An isoleucine on a strand of the target lies at the heart of this site, with acidic residues to one side and a leucine-bearing helix nearby. The target is a nucleotidyltransferase domain protein from Selenomonas, and the binder is a 91-residue minibinder. Every structure and binding effect described here is computed, not measured.

Target sequence: MLLTIPAVKERIAPVCKAHGVAKVYLFGSYARGEATEESDVDLHIEGGRIQGLFELSGFRQDIVEALEKDVDIITCMPKPPHFRENLEREEILLYAN

Starting binder: SMAKVKDVAVEPYRRKGKKRILIEVEFEDGTLLLKNFKERSDAKQFLKIVLSGKKNVDKEALLDSGKKIEVPVEDVVTDKDKEILAFLEIN

The binder's fourth strand pairs with the target backbone at Ile73 and Thr75, on either side of that isoleucine, Ile74. All replacements are in the binder, and each variant is compared with the running best, initially the starting design.

## Variant 1

How do p.Ser1Thr, p.Glu24Ile and p.Ala61Lys look for binding?

Result: Unremarkable, with predicted binding about the same. On strand 3, Ile24 keeps the glutamate's contact with target Leu53 and adds target Ser57, suggesting that the charge is dispensable. Binder positions 1 and 61 stay off the interface. The starting design is kept.

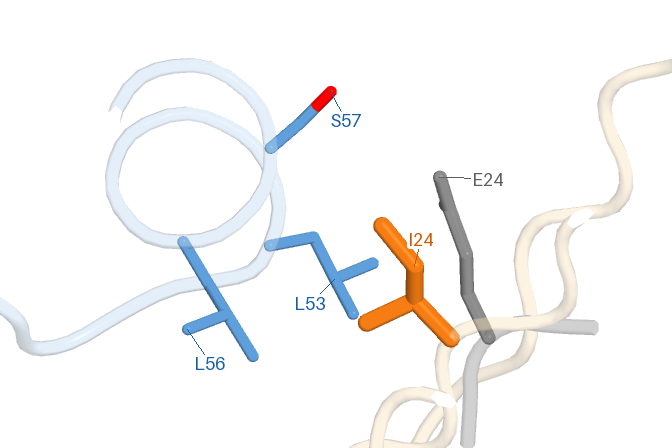
The p.Glu24Ile site, with the old side chain gray, the new one orange, and target Leu53, Leu56 and Ser57 blue. Here and below, any dashes link polar atoms that lie close in one sampled model; some don't hold up in repeat predictions, and the text doesn't count them.

## Variant 2

What do p.Arg20Ser, p.Leu33Gln and p.Leu34Ala do to the interaction?

Result: Nothing notable; the modelled interaction holds, and none is adopted. On strand 3, Ser20 gives up salt bridges to target Asp40 and Asp70. On strand 4, Gln33 still meets target Ile74, while Ala34 loses target Arg60 but retains Leu56. The preserved backbone pairing may explain this tolerance.

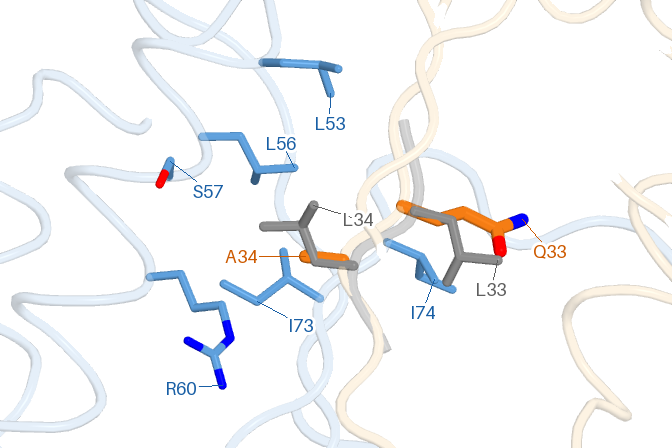
Replacements p.Leu34Ala and p.Leu33Gln beside target Leu56, Arg60, Ile73 and Ile74.

## Variant 3

Could p.Arg20Asn, p.Leu33Ile and p.Lys38Asn give the binder a tighter hold?

Result: No, the predicted hold is looser. Binder Ile33 still touches target Ile74, but position 20 loses its salt bridges, and loop residue 38 its hydrogen bond to the backbone of target Glu38. Since losing binder Arg20 is tolerated in variant 2, the cost may lie in removing two positive charges near this acidic patch.

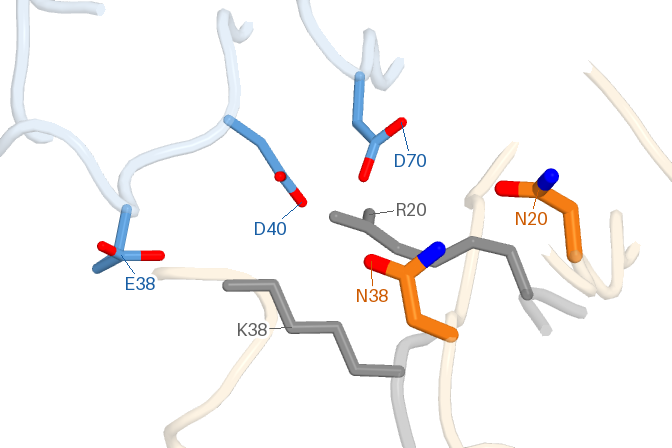
Replacements p.Arg20Asn and p.Lys38Asn with target Glu38, Asp40 and Asp70.

## Variant 4

How does binding fare with p.Leu32Asp, p.Lys59Gly and p.Asp64Glu?

Result: Very poorly; computed binding deteriorates sharply. Binder Leu32 nestles against target Gly52, Leu53, Leu56 and Thr75. Aspartate keeps the backbone bonds but loses target Gly52, and the binder shifts. A charge among leucines is the likely problem, although the helix 2 replacements, both away from the target, may contribute.

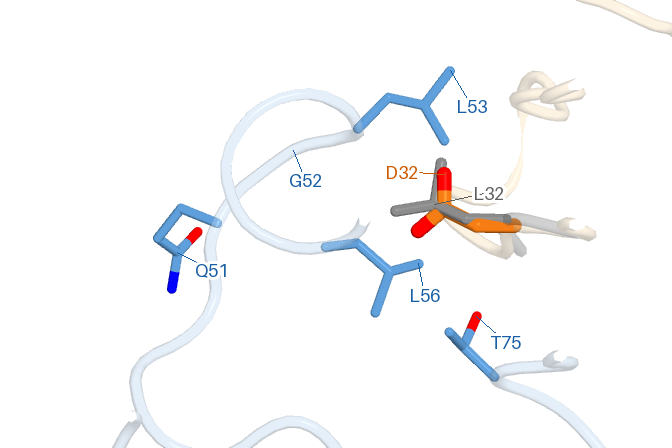
Replacement p.Leu32Asp among target Gly52, Leu53, Leu56 and Thr75.

## Variant 5

What happens to the interaction with p.Glu24Trp, p.Leu34Lys and p.Lys59Arg?

Result: It is predicted to loosen greatly. The binder cannot be placed reliably, so its new contacts are unknown. Lysine may be ill suited where binder Leu34 rests on target Leu56 and Arg60, and tryptophan may crowd target Leu53.

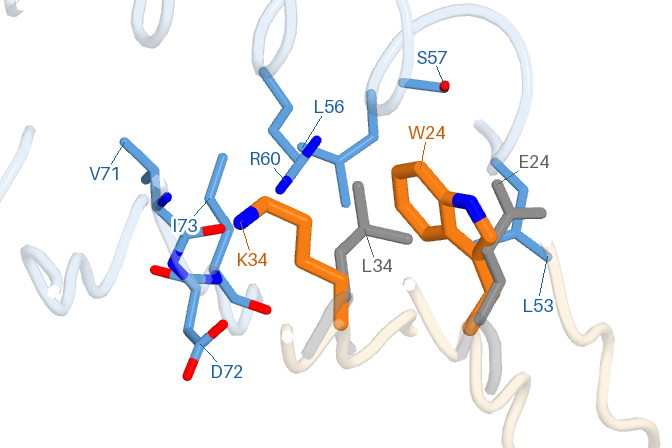
Replacements p.Leu34Lys and p.Glu24Trp, overlaid on the earlier pose, near target Leu53, Leu56 and Arg60.

## Variant 6

Could p.Ser1Asp, p.Lys35His and p.Leu63Ser tighten the hold?

Result: No, a looser hold is expected. On strand 4, His35 trades a salt bridge with target Asp72 for a hydrogen bond. On helix 2, Ser63 keeps target Ile74 but no longer reaches Phe27. Either the lost charge pair or the reduced nonpolar cover could matter; binder residue 1 makes no lasting contact.

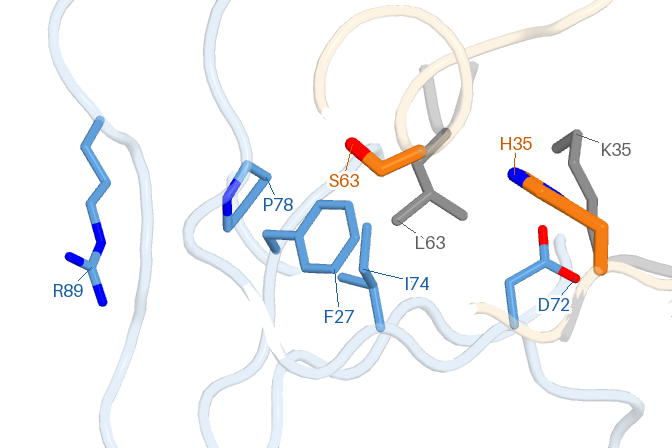
Replacements p.Leu63Ser and p.Lys35His with target Phe27, Asp72 and Ile74.

## Variant 7

How do p.Leu34Arg, p.Glu60Arg and p.Leu63Ile look for binding?

Result: Very poor; predicted binding falls steeply, and no dependable arrangement emerges. Beforehand, binder Glu60 touches target Phe83, and binder Leu63 covers target Phe27 and Ile74. The feature shared with variant 5 is a positive charge at binder position 34, which target Arg60 may repel, though neither variant isolates it.

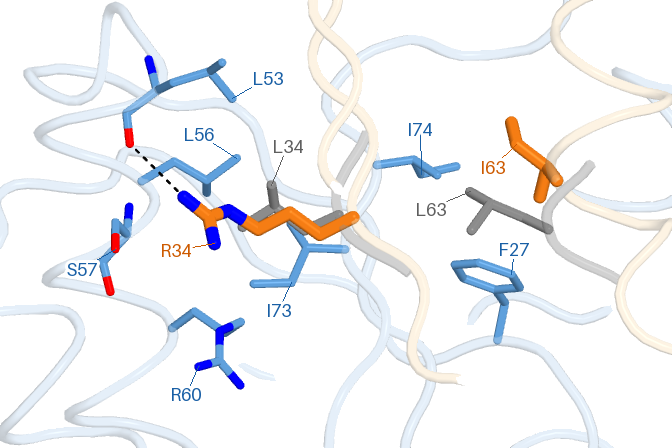
Replacements p.Leu34Arg and p.Leu63Ile with target Phe27, Leu56, Arg60 and Ile74.

## Variant 8

What do p.Gly30Leu, p.Thr31Leu and p.Lys59Val do to the interaction?

Result: They greatly loosen the modelled interaction, leaving the binder's placement uncertain. In the running best, strand 4 residue Gly30 grazes target Thr75, and its neighbour Thr31 lies against target Ile74 and Cys76. Two leucines may be too bulky here or may distort the strand.

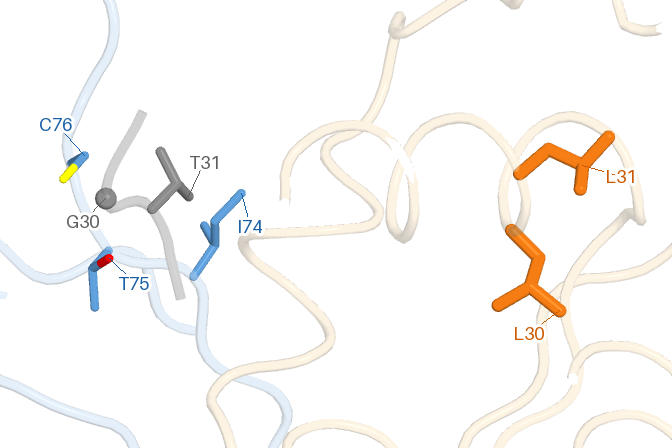
Replacements p.Thr31Leu and p.Gly30Leu, overlaid on the earlier pose, beside target Ile74, Thr75 and Cys76.

## Variant 9

Could p.Leu32Met, p.Ile84Leu and p.Leu88Lys give a tighter hold?

Result: Yes, the predicted hold is tighter, and this becomes the running best. Binder Met32, flexible and still nonpolar, has the same partners as leucine. Positions 84 and 88, on binder helix 3, have no stable contact before or after, so the contacts do not explain the gain.

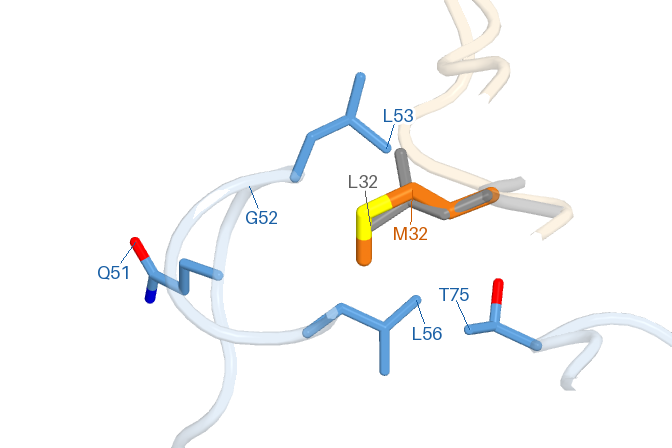
Replacement p.Leu32Met among target Gly52, Leu53, Leu56 and Thr75.

## Variant 10

How does binding look with p.Asp7Asn and p.Gly53Pro?

Result: Computed binding is essentially unchanged, and neither is kept. On strand 2, Asn7 touches target Leu53 as the similarly sized aspartate does. The binder's loop position 53 remains clear of the target.

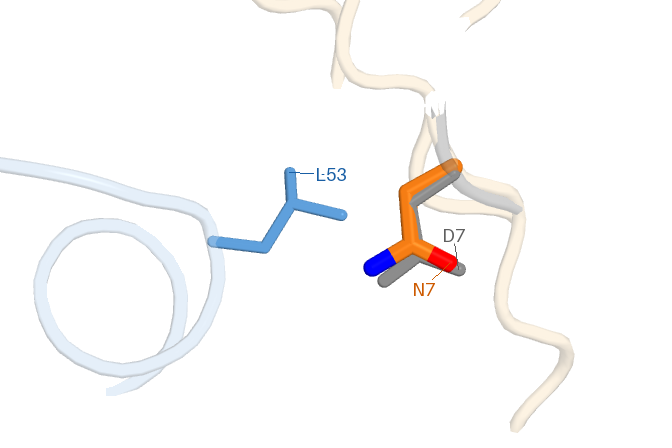
Replacement p.Asp7Asn beside target Leu53.

## Variant 11

What do p.Asp42Lys and p.Glu83Val do to the interaction?

Result: They tighten the predicted interaction greatly, and both join the running best. Neither position, on binder helices 1 and 3 respectively, contacts the target steadily before or after. Elsewhere, binder Leu84 gains target Ile74 and Cys76, binder Leu63 leaves target Ile74, and binder Arg15 loses its salt bridge to target Asp70. The effect seems indirect, perhaps helping helix 3 settle against the target.

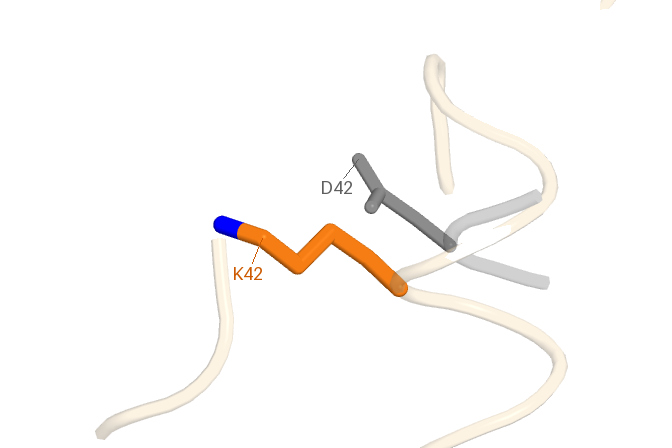
Replacement p.Asp42Lys, with no target residue near enough to draw.

## Variant 12

Could p.Asp64Ser and p.Asp81Glu strengthen the hold?

Result: No, the modelled hold stays similar, and neither is kept. On helix 3, the longer Glu81 newly reaches target Pro78 and hydrogen-bonds to the backbone of target Lys79. Binder Lys38 loses its bond to target Glu38, possibly offsetting this. Binder position 64 stays out of contact.

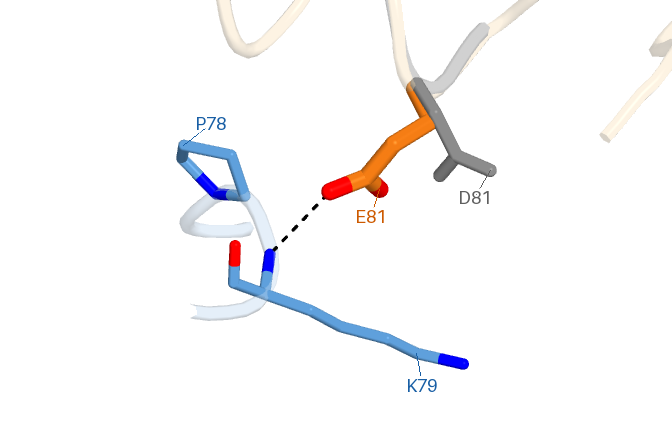
Replacement p.Asp81Glu with target Pro78 and Lys79.

## Variant 13

How do p.Glu60Asp, p.Asp81Glu and p.Phe87Tyr look for binding?

Result: Unremarkable; predicted binding is similar, and the running best stands. On helix 3, Phe87 covers target Phe27, Asp72, Ile73 and Ile74, whereas tyrosine keeps only Ile74. An aromatic ring there may be enough. Binder positions 60 and 81 make no consistent contact.

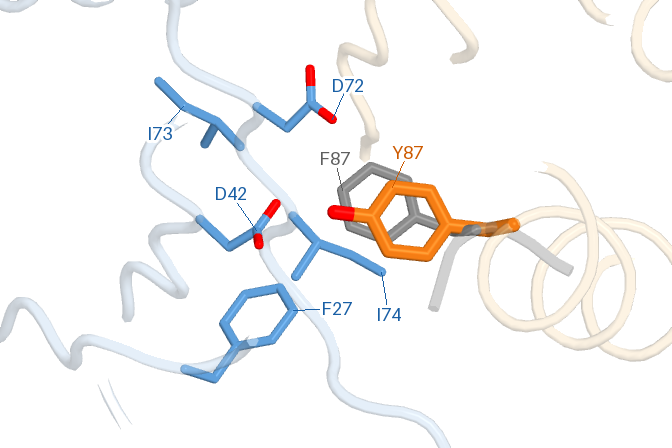
Replacement p.Phe87Tyr with target Phe27, Asp72, Ile73 and Ile74.

## Variant 14

What becomes of the interaction with p.Met32Leu and p.Phe87Lys?

Result: The computed interaction loosens drastically. Binder Leu32 retains methionine's contacts, but Lys87 loses all those of the ring. The binder shifts, and its Leu84 leaves target Ile74. This points to the loss of aromatic packing as the main cost, although position 32 may share in it.

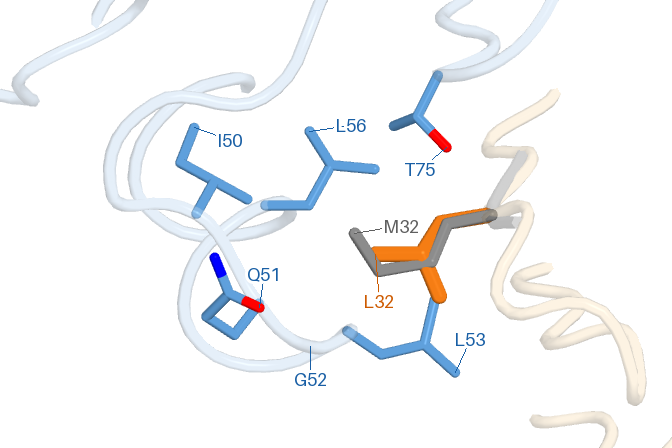
Replacement p.Met32Leu among target Gly52, Leu53, Leu56 and Thr75.

## Variant 15

Could p.Val5Ile and p.Asp7Asn give a tighter hold?

Result: No, the expected hold is much the same, and neither is adopted. Binder loop position 5 stays off the interface, and position 7 only brushes target Leu53 with either side chain.

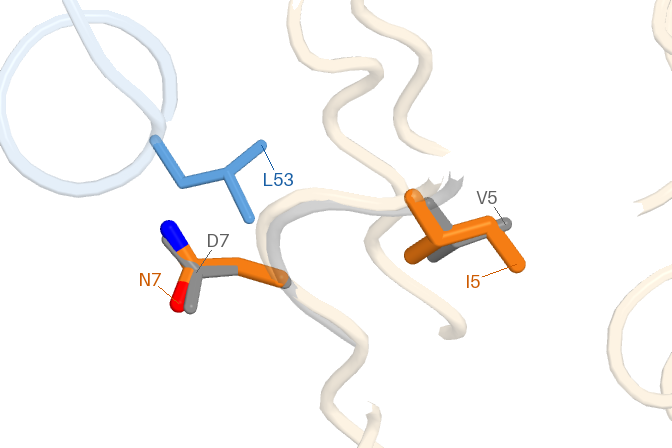
Replacements p.Asp7Asn and p.Val5Ile with target Leu53.

## Variant 16

How does binding fare with p.Leu84Ile and p.Lys88Leu?

Result: Poorly; predicted binding deteriorates. Binder Leu84 rests on target Ile74, Cys76 and Pro78, and binder Lys88 on target Met77 and Pro78. Restoring the starting residues removes these contacts, perhaps because leucine's shape at 84 and lysine's reach at 88 fit better. With binder Met32 unchanged, the pair matters in this background, though their separate shares are unknown.

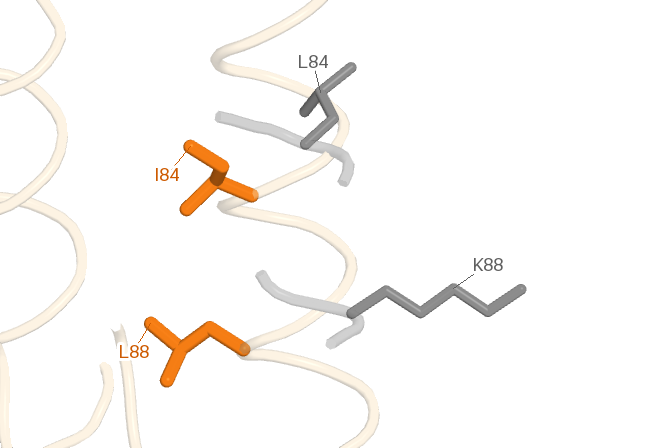
Replacements p.Leu84Ile and p.Lys88Leu, with the old binder overlaid on the new pose and no target residue near enough to draw.

## What the target wants

The overall best is variant 11, predicted to bind far better than the start. It carries p.Leu32Met, p.Asp42Lys, p.Glu83Val, p.Ile84Leu and p.Leu88Lys.

Final binder: SMAKVKDVAVEPYRRKGKKRILIEVEFEDGTMLLKNFKERSKAKQFLKIVLSGKKNVDKEALLDSGKKIEVPVEDVVTDKDKVLLAFKEIN

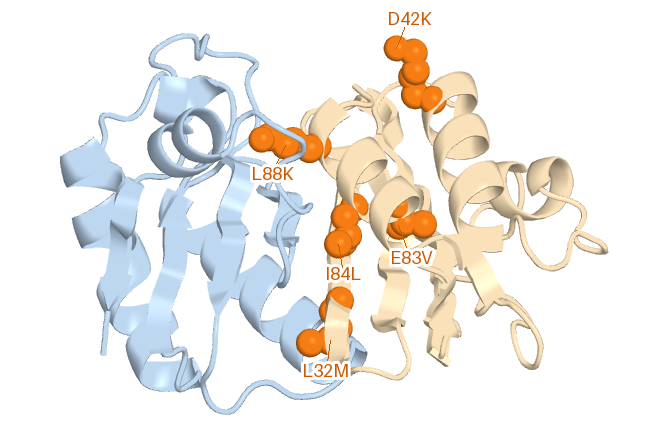
The final complex, with the target pale blue, the binder pale orange and the changed side chains as orange spheres.

The predictions favor a binder strand paired with target Ile73 and Thr75, with nonpolar side chains facing the target's helix: methionine or leucine at 32, and leucine at 34, where alanine is also tolerated. On binder helix 3, they favor Leu84, an aromatic ring at 87 and Lys88, covering the target surface from Phe27 and Ile74 to Pro78. Binder Lys42 and Val83 are favored together, apparently indirectly.

Around the target's acidic patch, binder Tyr13, Arg15, Arg20, Lys35, Asn36 and Lys38 supply hydrogen bonds and positive charge, though Arg20 appears dispensable.

Judging from combined replacements, the predictions disfavor a binder with aspartate at 32, positive charge at 34 or 87, or leucines at 30 and 31. They also argue against losing Arg20 together with Lys38, or Lys35 together with Leu63.